Scientist: The target is a TerB family tellurite resistance protein from Anatilimnocola, possibly just one domain of it, and the binder is a 64-residue minibinder.

Target sequence: MADENSVSLAALDEYFAQQDPQLQAHVRQTIGQQSPTSALSAVSGIQDEVLLQELIAAGIRPETFACLSLLPLVEIAWSDGDVSNKERDAVVAAATNHGIESGSASRALLEHWLTVRPEVRVVQAWKEYIAILCKKLPPERAKNLCDEILGRARSIAATSGGILGLGQKVSLMEQFALDELEHAFRG

Starting binder: QEEEELEEEAEELLDEAMELMKKFREESEYVDPKEIKDPNSEAGKLKSKILSLEQKYYKIKAKL

Predicted complex (target, then binder):
Amino acid sequence: MADENSVSLAALDEYFAQQDPQLQAHVRQTIGQQSPTSALSAVSGIQDEVLLQELIAAGIRPETFACLSLLPLVEIAWSDGDVSNKERDAVVAAATNHGIESGSASRALLEHWLTVRPEVRVVQAWKEYIAILCKKLPPERAKNLCDEILGRARSIAATSGGILGLGQKVSLMEQFALDELEHAFRG
Amino acid sequence: QEEEELEEEAEELLDEAMELMKKFREESEYVDPKEIKDPNSEAGKLKSKILSLEQKYYKIKAKL
């Protein structure tokens, strides 16, 4: 509780930079070649220009946003405790169909996290970041952000076939993973 | 009346499953995926219990 109030976006940005320093360096290089909103759109798939502009004004960094936008899909994939090579390949193929292209920073991060599960501490840092970010946004924009990030993750997981149990119905493990993350958007 | 009892039973199953899934997420950090698939390991037993609750939950929801 007190830790959330004393933690800043800058401290959390540094924490996420430490999770994959080589990937973070690649994202920073990409930022130098694009406008801020184009950089955010590239790592997240979000095309809502008003939301992107408000995220920039709130101080979000594209390299952190790459982590934030992908973690929900990764948690869905790992919800039963395992991601086989076959499951990883299917999720990656589905992500390509949703704009996460081969060679991109977001693709490299996704592949890494589908191989090495993020620690619970990473998920907690994600929740803290989202909560702070949403306090800086109008409530309507916080809802839009939730819909974009969780909706994209849900769509990619569904498109990966029945490997995650999303074909005919969502498993309780997958639903629990999503529900736990969704709470962060509501404070 | 019968529908209300079924809904209450489903909610109790879901609450129990959610408690176990939170524990499972935390415990999964300390074990190999092979142990999670082993039904005789502690992680595997926890996963099996969650899946059993899920089956019961969806059987009740199918009646609603």

What does the site look like?

Colleague: The target presents a hydrophobic patch of L172, M173 and F176 on one helix, with acidic D179 and E180 farther along. Nearby are a loop carrying D80, G81 and D82, another acid at E75, and the stretch from R117 to V120. The binder covers the patch with its first and third helices, while its second meets the loop. All structures and binding outcomes here are computational estimates, and none has been measured.

Scientist: What does P33H in the binder do to binding?

Colleague: Binding is predicted to weaken. P33, in the second helix, rests against the target's D82, and histidine does too. Elsewhere, the binder's E54 loses touch with target S171. Proline's rigidity may help position this helix, but the contacts offer no clear explanation.

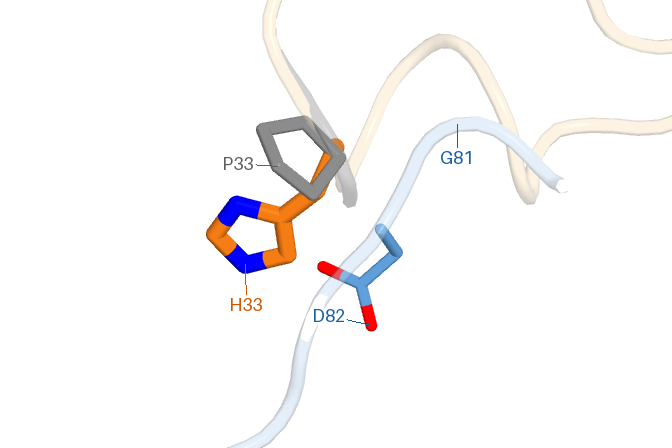
P33H beside target G81 and D82, with the old side chain in gray, the new one in orange and target residues in blue. Throughout, dashed lines are the polar contacts of just the one model drawn; only those that persist from model to model count as bonds in the text.

Scientist: Would E54N bind better or worse than the baseline?

Colleague: Worse, by prediction. In the third helix, E54 lies against target S171 and L172 and hydrogen-bonds to the L172 backbone. The asparagine variant has no reliable placement on the target. L172 begins a helix, where exposed backbone NH groups often favor a negative partner, so losing the charge may be the trouble.

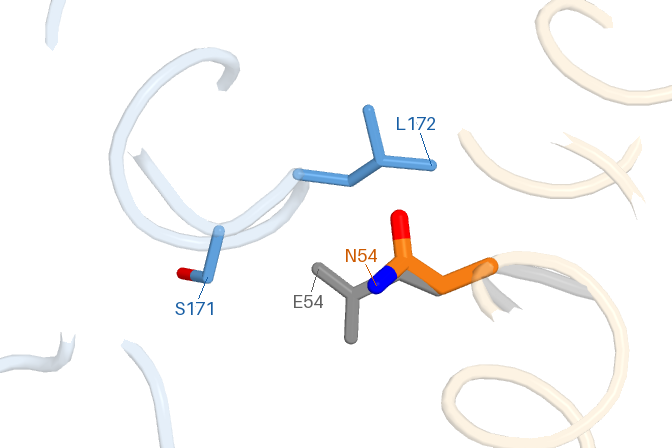
E54N laid onto the earlier design's pose, near target S171 and L172.

Scientist: Is binding lost with F24H?

Colleague: Yes, predicted binding declines. F24, in the first helix, fits against the target's D80, G81 and M173, spanning loop and patch. With histidine, the binding arrangement becomes uncertain. I infer that a smaller, more polar ring fills this space poorly.

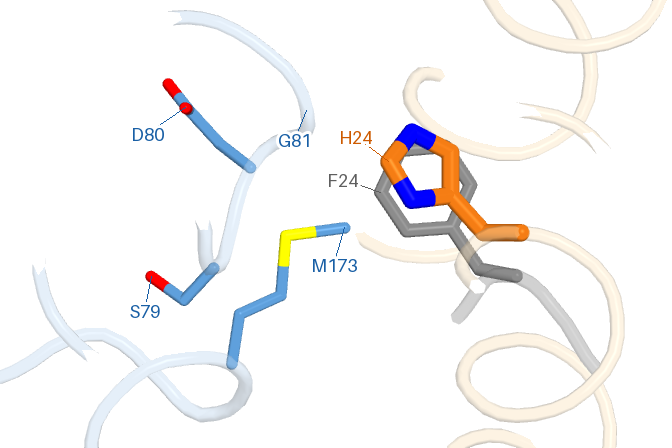
F24H with target S79, D80, G81 and M173.

Scientist: After F24D, how well does the binder bind?

Colleague: Probably far less well, the prediction says. Again no dependable pose emerges. Aspartate removes the ring altogether and would put a negative charge near target D80. Both substitutions suggest that this spot needs hydrophobic bulk.

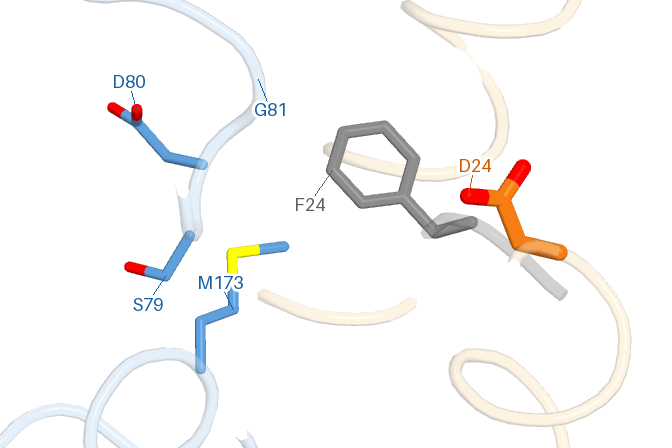
F24D overlaid on the earlier design's pose, with target S79, D80, G81 and M173.

Scientist: Would you expect E54Y to bind less well than the baseline?

Colleague: Yes, weaker binding is expected, and the variant cannot be placed with confidence. Tyrosine is bulky and, like asparagine, lacks the carboxylate that may suit the target's L172 backbone. The starting design remains the baseline.

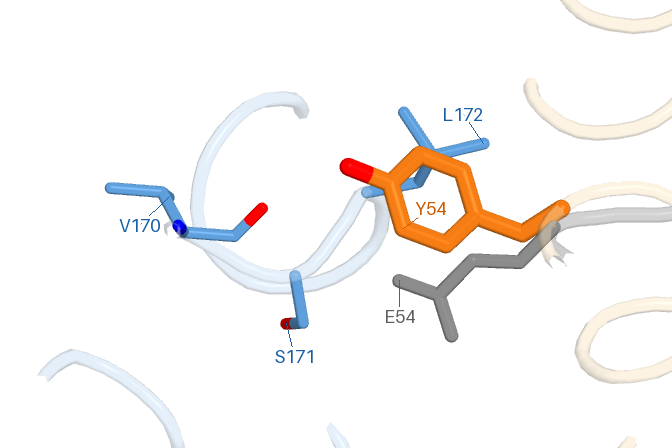
E54Y superimposed on the earlier design's pose, beside target V170, S171 and L172.

Scientist: What effect does E29R have?

Colleague: Predicted binding becomes stronger. E29, in the first helix, touches target E119 and V120 and hydrogen-bonds to the V120 backbone, but that puts two acids close together. Arginine instead forms a salt bridge with target E75, lies against R117 and V120, and hydrogen-bonds to the P118 backbone.

The binder's R25 shifts as well, leaving R117, P118 and V120 to touch F176 and form a salt bridge with E180. The new pairings and the relief of acid repulsion plausibly outweigh having R29 near the positive R117. E29R joins the baseline.

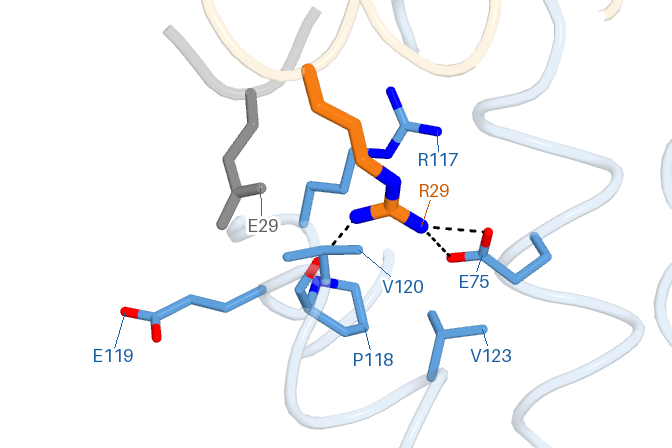
E29R among target E75, R117, P118, E119, V120 and V123.

Scientist: Is K22T/E54D/Y58W better or worse than that baseline?

Colleague: Neither; it is predicted to bind about the same. In the first helix, K22 rests on target F176, which threonine only grazes. D54 keeps the backbone hydrogen bond and packing with L172, though it loses S171. In the third helix, Y58 touches target K169 and L172, while tryptophan retains only K169. The changes could offset one another, and none is carried forward from this step.

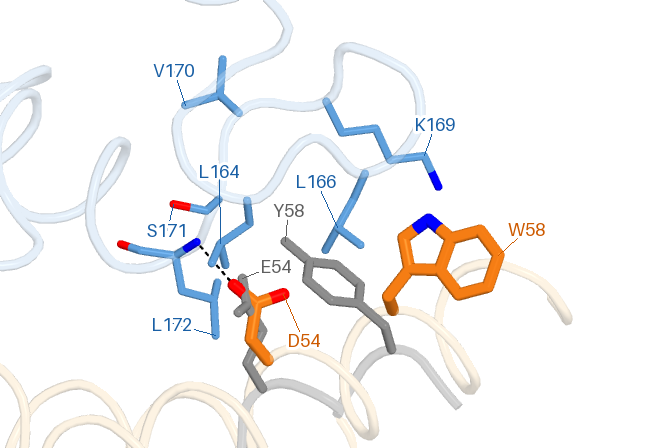
E54D and Y58W with target L166, K169, V170, S171 and L172.

Scientist: Does K22R cost any binding?

Colleague: No, binding is preserved in the prediction. Arginine keeps the positive charge but hardly reaches target F176, so lysine's contact there seems to matter little. K22 stays.

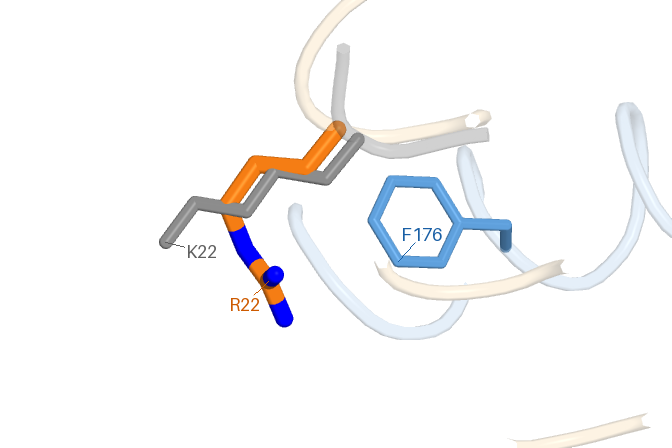
K22R beside target F176.

Scientist: How well does the binder do after L51Y?

Colleague: Its computed binding is about as good as before. L51, in the third helix, only brushes target M173, and tyrosine makes no consistent contact. The position appears peripheral, and the baseline keeps leucine.

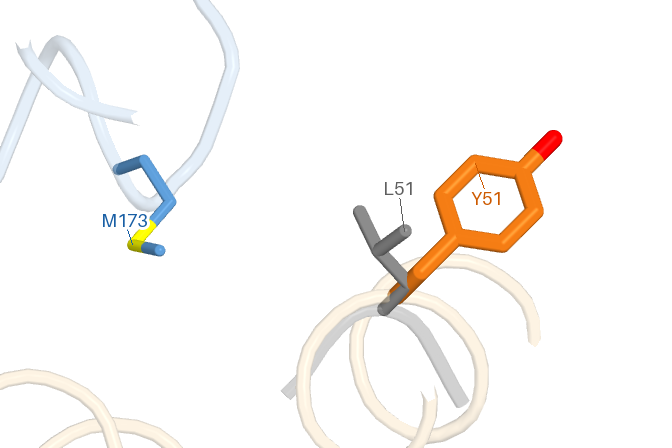
L51Y near target M173.

Scientist: Would you anticipate weaker binding from M18Y/M21I/E54D?

Colleague: No, better binding is predicted. In the baseline's first helix, M18 scarcely touches target F176. Tyrosine lies against both L172 and F176 and hydrogen-bonds to D179, a natural fit for a ring with a polar tip at the edge of a hydrophobic patch. I21 preserves methionine's contacts with L172, M173 and F176. D54 again gives up S171 but holds the L172 backbone, consistent with an acid suiting that position. The binder's R25 also loses its salt bridge to E75 and moves away from R117.

Y18 makes the most visible additions, but this step cannot assign credit to any single change. All three enter the baseline.

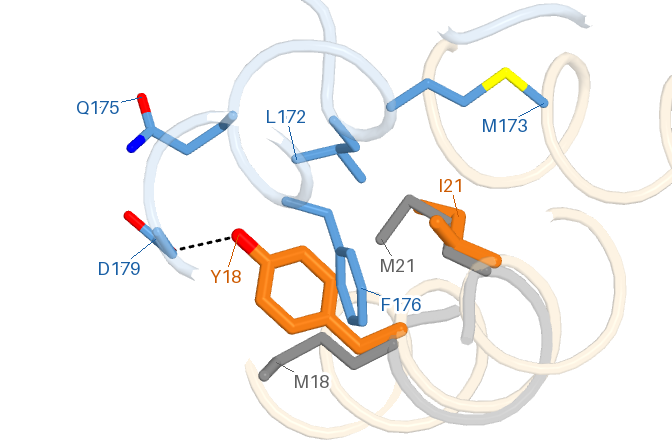
M18Y and M21I with target L172, M173, Q175, F176 and D179.

Scientist: What does K22R do on this new baseline?

Colleague: Predicted binding is essentially unchanged. This time arginine rests on target F176 just as lysine does. The binder's Y18 loses contact with L172, and P33 with D82, at no apparent cost. Lysine is retained.

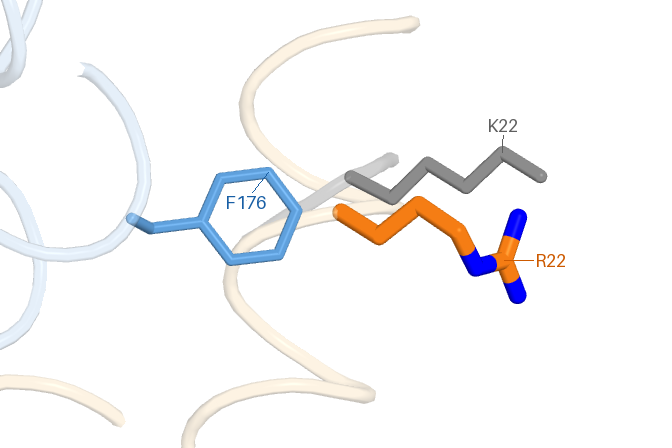
K22R against target F176 in the updated binder.

Scientist: Would I36V bind better or worse?

Colleague: About the same, as modelled. I36, in the second helix, sits against target G81, and the slightly smaller valine still reaches it. Y18 again slips off L172, suggesting that this particular contact is marginal. The baseline keeps I36.

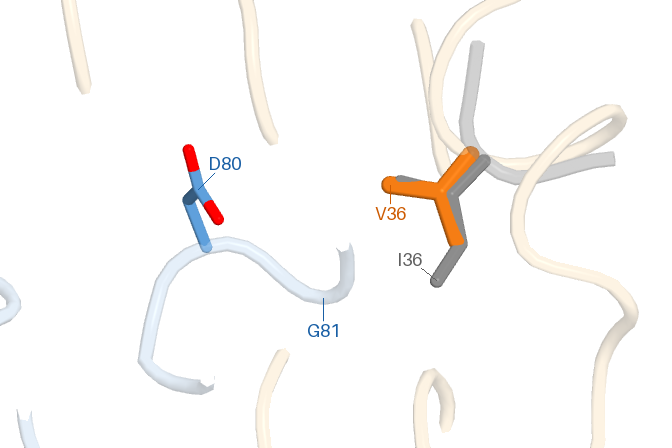
I36V next to target D80 and G81.

Scientist: Is binding lost with Y18H/I36Y/I50L?

Colleague: Yes, predicted binding falls sharply. H18 still touches target F176 but loses L172 and the hydrogen bond to D179. Y36 has no stable contact, where isoleucine meets G81, and the binder's F24 picks up a contact with that glycine. In the third helix, L50 packs against M173 as isoleucine does. Histidine may be too short to reach D179, and tyrosine too large to sit by the loop, but the changes come together, so the blame cannot be divided. None is kept.

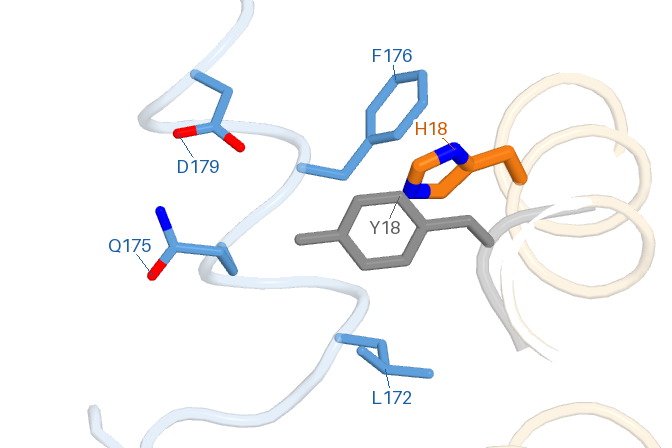
Y18H with target L172, Q175, F176 and D179.

Scientist: After Q55E, how well does it bind?

Colleague: Probably about as well as before, going by the prediction. Neither side chain at this third-helix position makes lasting contact with the target, which may be why the added charge matters little. Y18's contact with L172 drops out once more, and Q55 stays.

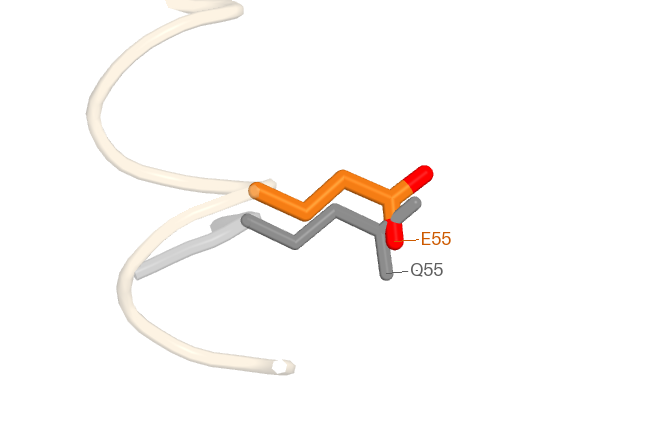
Q55E, with no target residue close enough to be drawn.

Scientist: Should Y30L bind less well than the baseline?

Colleague: No, comparable binding is expected. Y30, in the first helix, just skims target V120, and leucine finds no regular partner. The Y18 contact with L172 and the P33 contact with D82 also lapse without evident penalty. The baseline is unchanged.

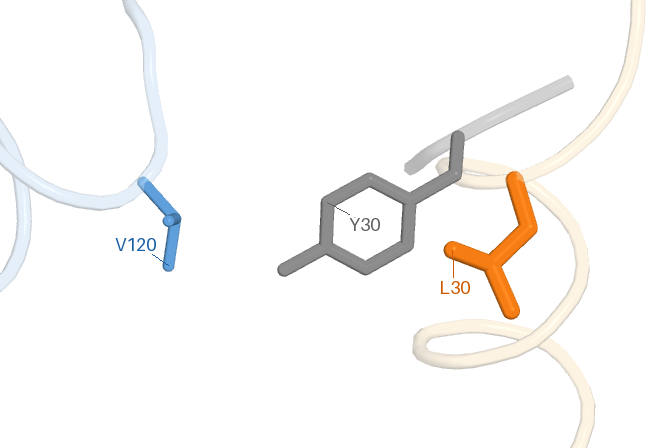
Y30L near target V120.

Scientist: Which design comes out best overall?

Colleague: The one carrying M18Y/M21I/E29R/E54D. It is predicted to bind far better than the start, with a confidently modelled interface.

Final binder: QEEEELEEEAEELLDEAYELIKKFREESRYVDPKEIKDPNSEAGKLKSKILSLDQKYYKIKAKL

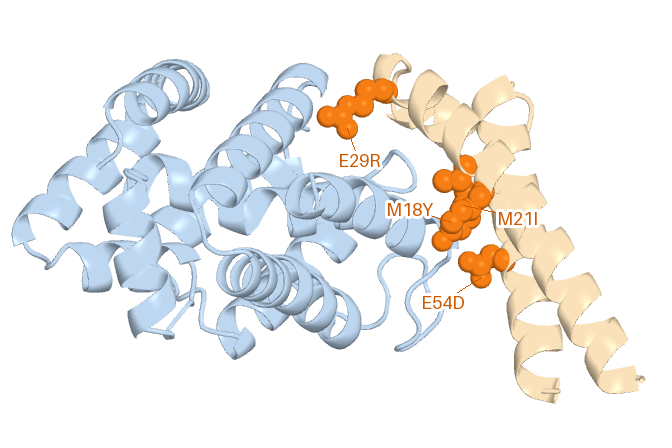
The whole final complex, with the target in pale blue, the binder in pale orange and side chains that differ from the start as orange spheres.

Scientist: So what does this target want from a binder?

Colleague: The predictions favor hydrophobic cover over the target's L172, M173 and F176, supplied by binder L14, Y18, I21, I50, Y57 and Y58, with F24 bridging to the D80 loop. At the patch's edge, tyrosine at 18 can also reach D179, though its benefit is not isolated. An acid at 54, either glutamate or aspartate, suits the L172 backbone.

Around that core, they favor positive side chains facing the target's acids: binder R29 with E75, R25 with E180, K37 with D82 and K47 with D80. Proline is preferred to histidine at 33, and isoleucine or valine serves at 36. Binder positions 22, 30, 51 and 55 tolerate the substitutions tried. The things to avoid are polar or acidic replacements for F24, neutral residues such as asparagine or tyrosine at 54, an acid at 29 beside target E119, and the Y18H/I36Y/I50L combination.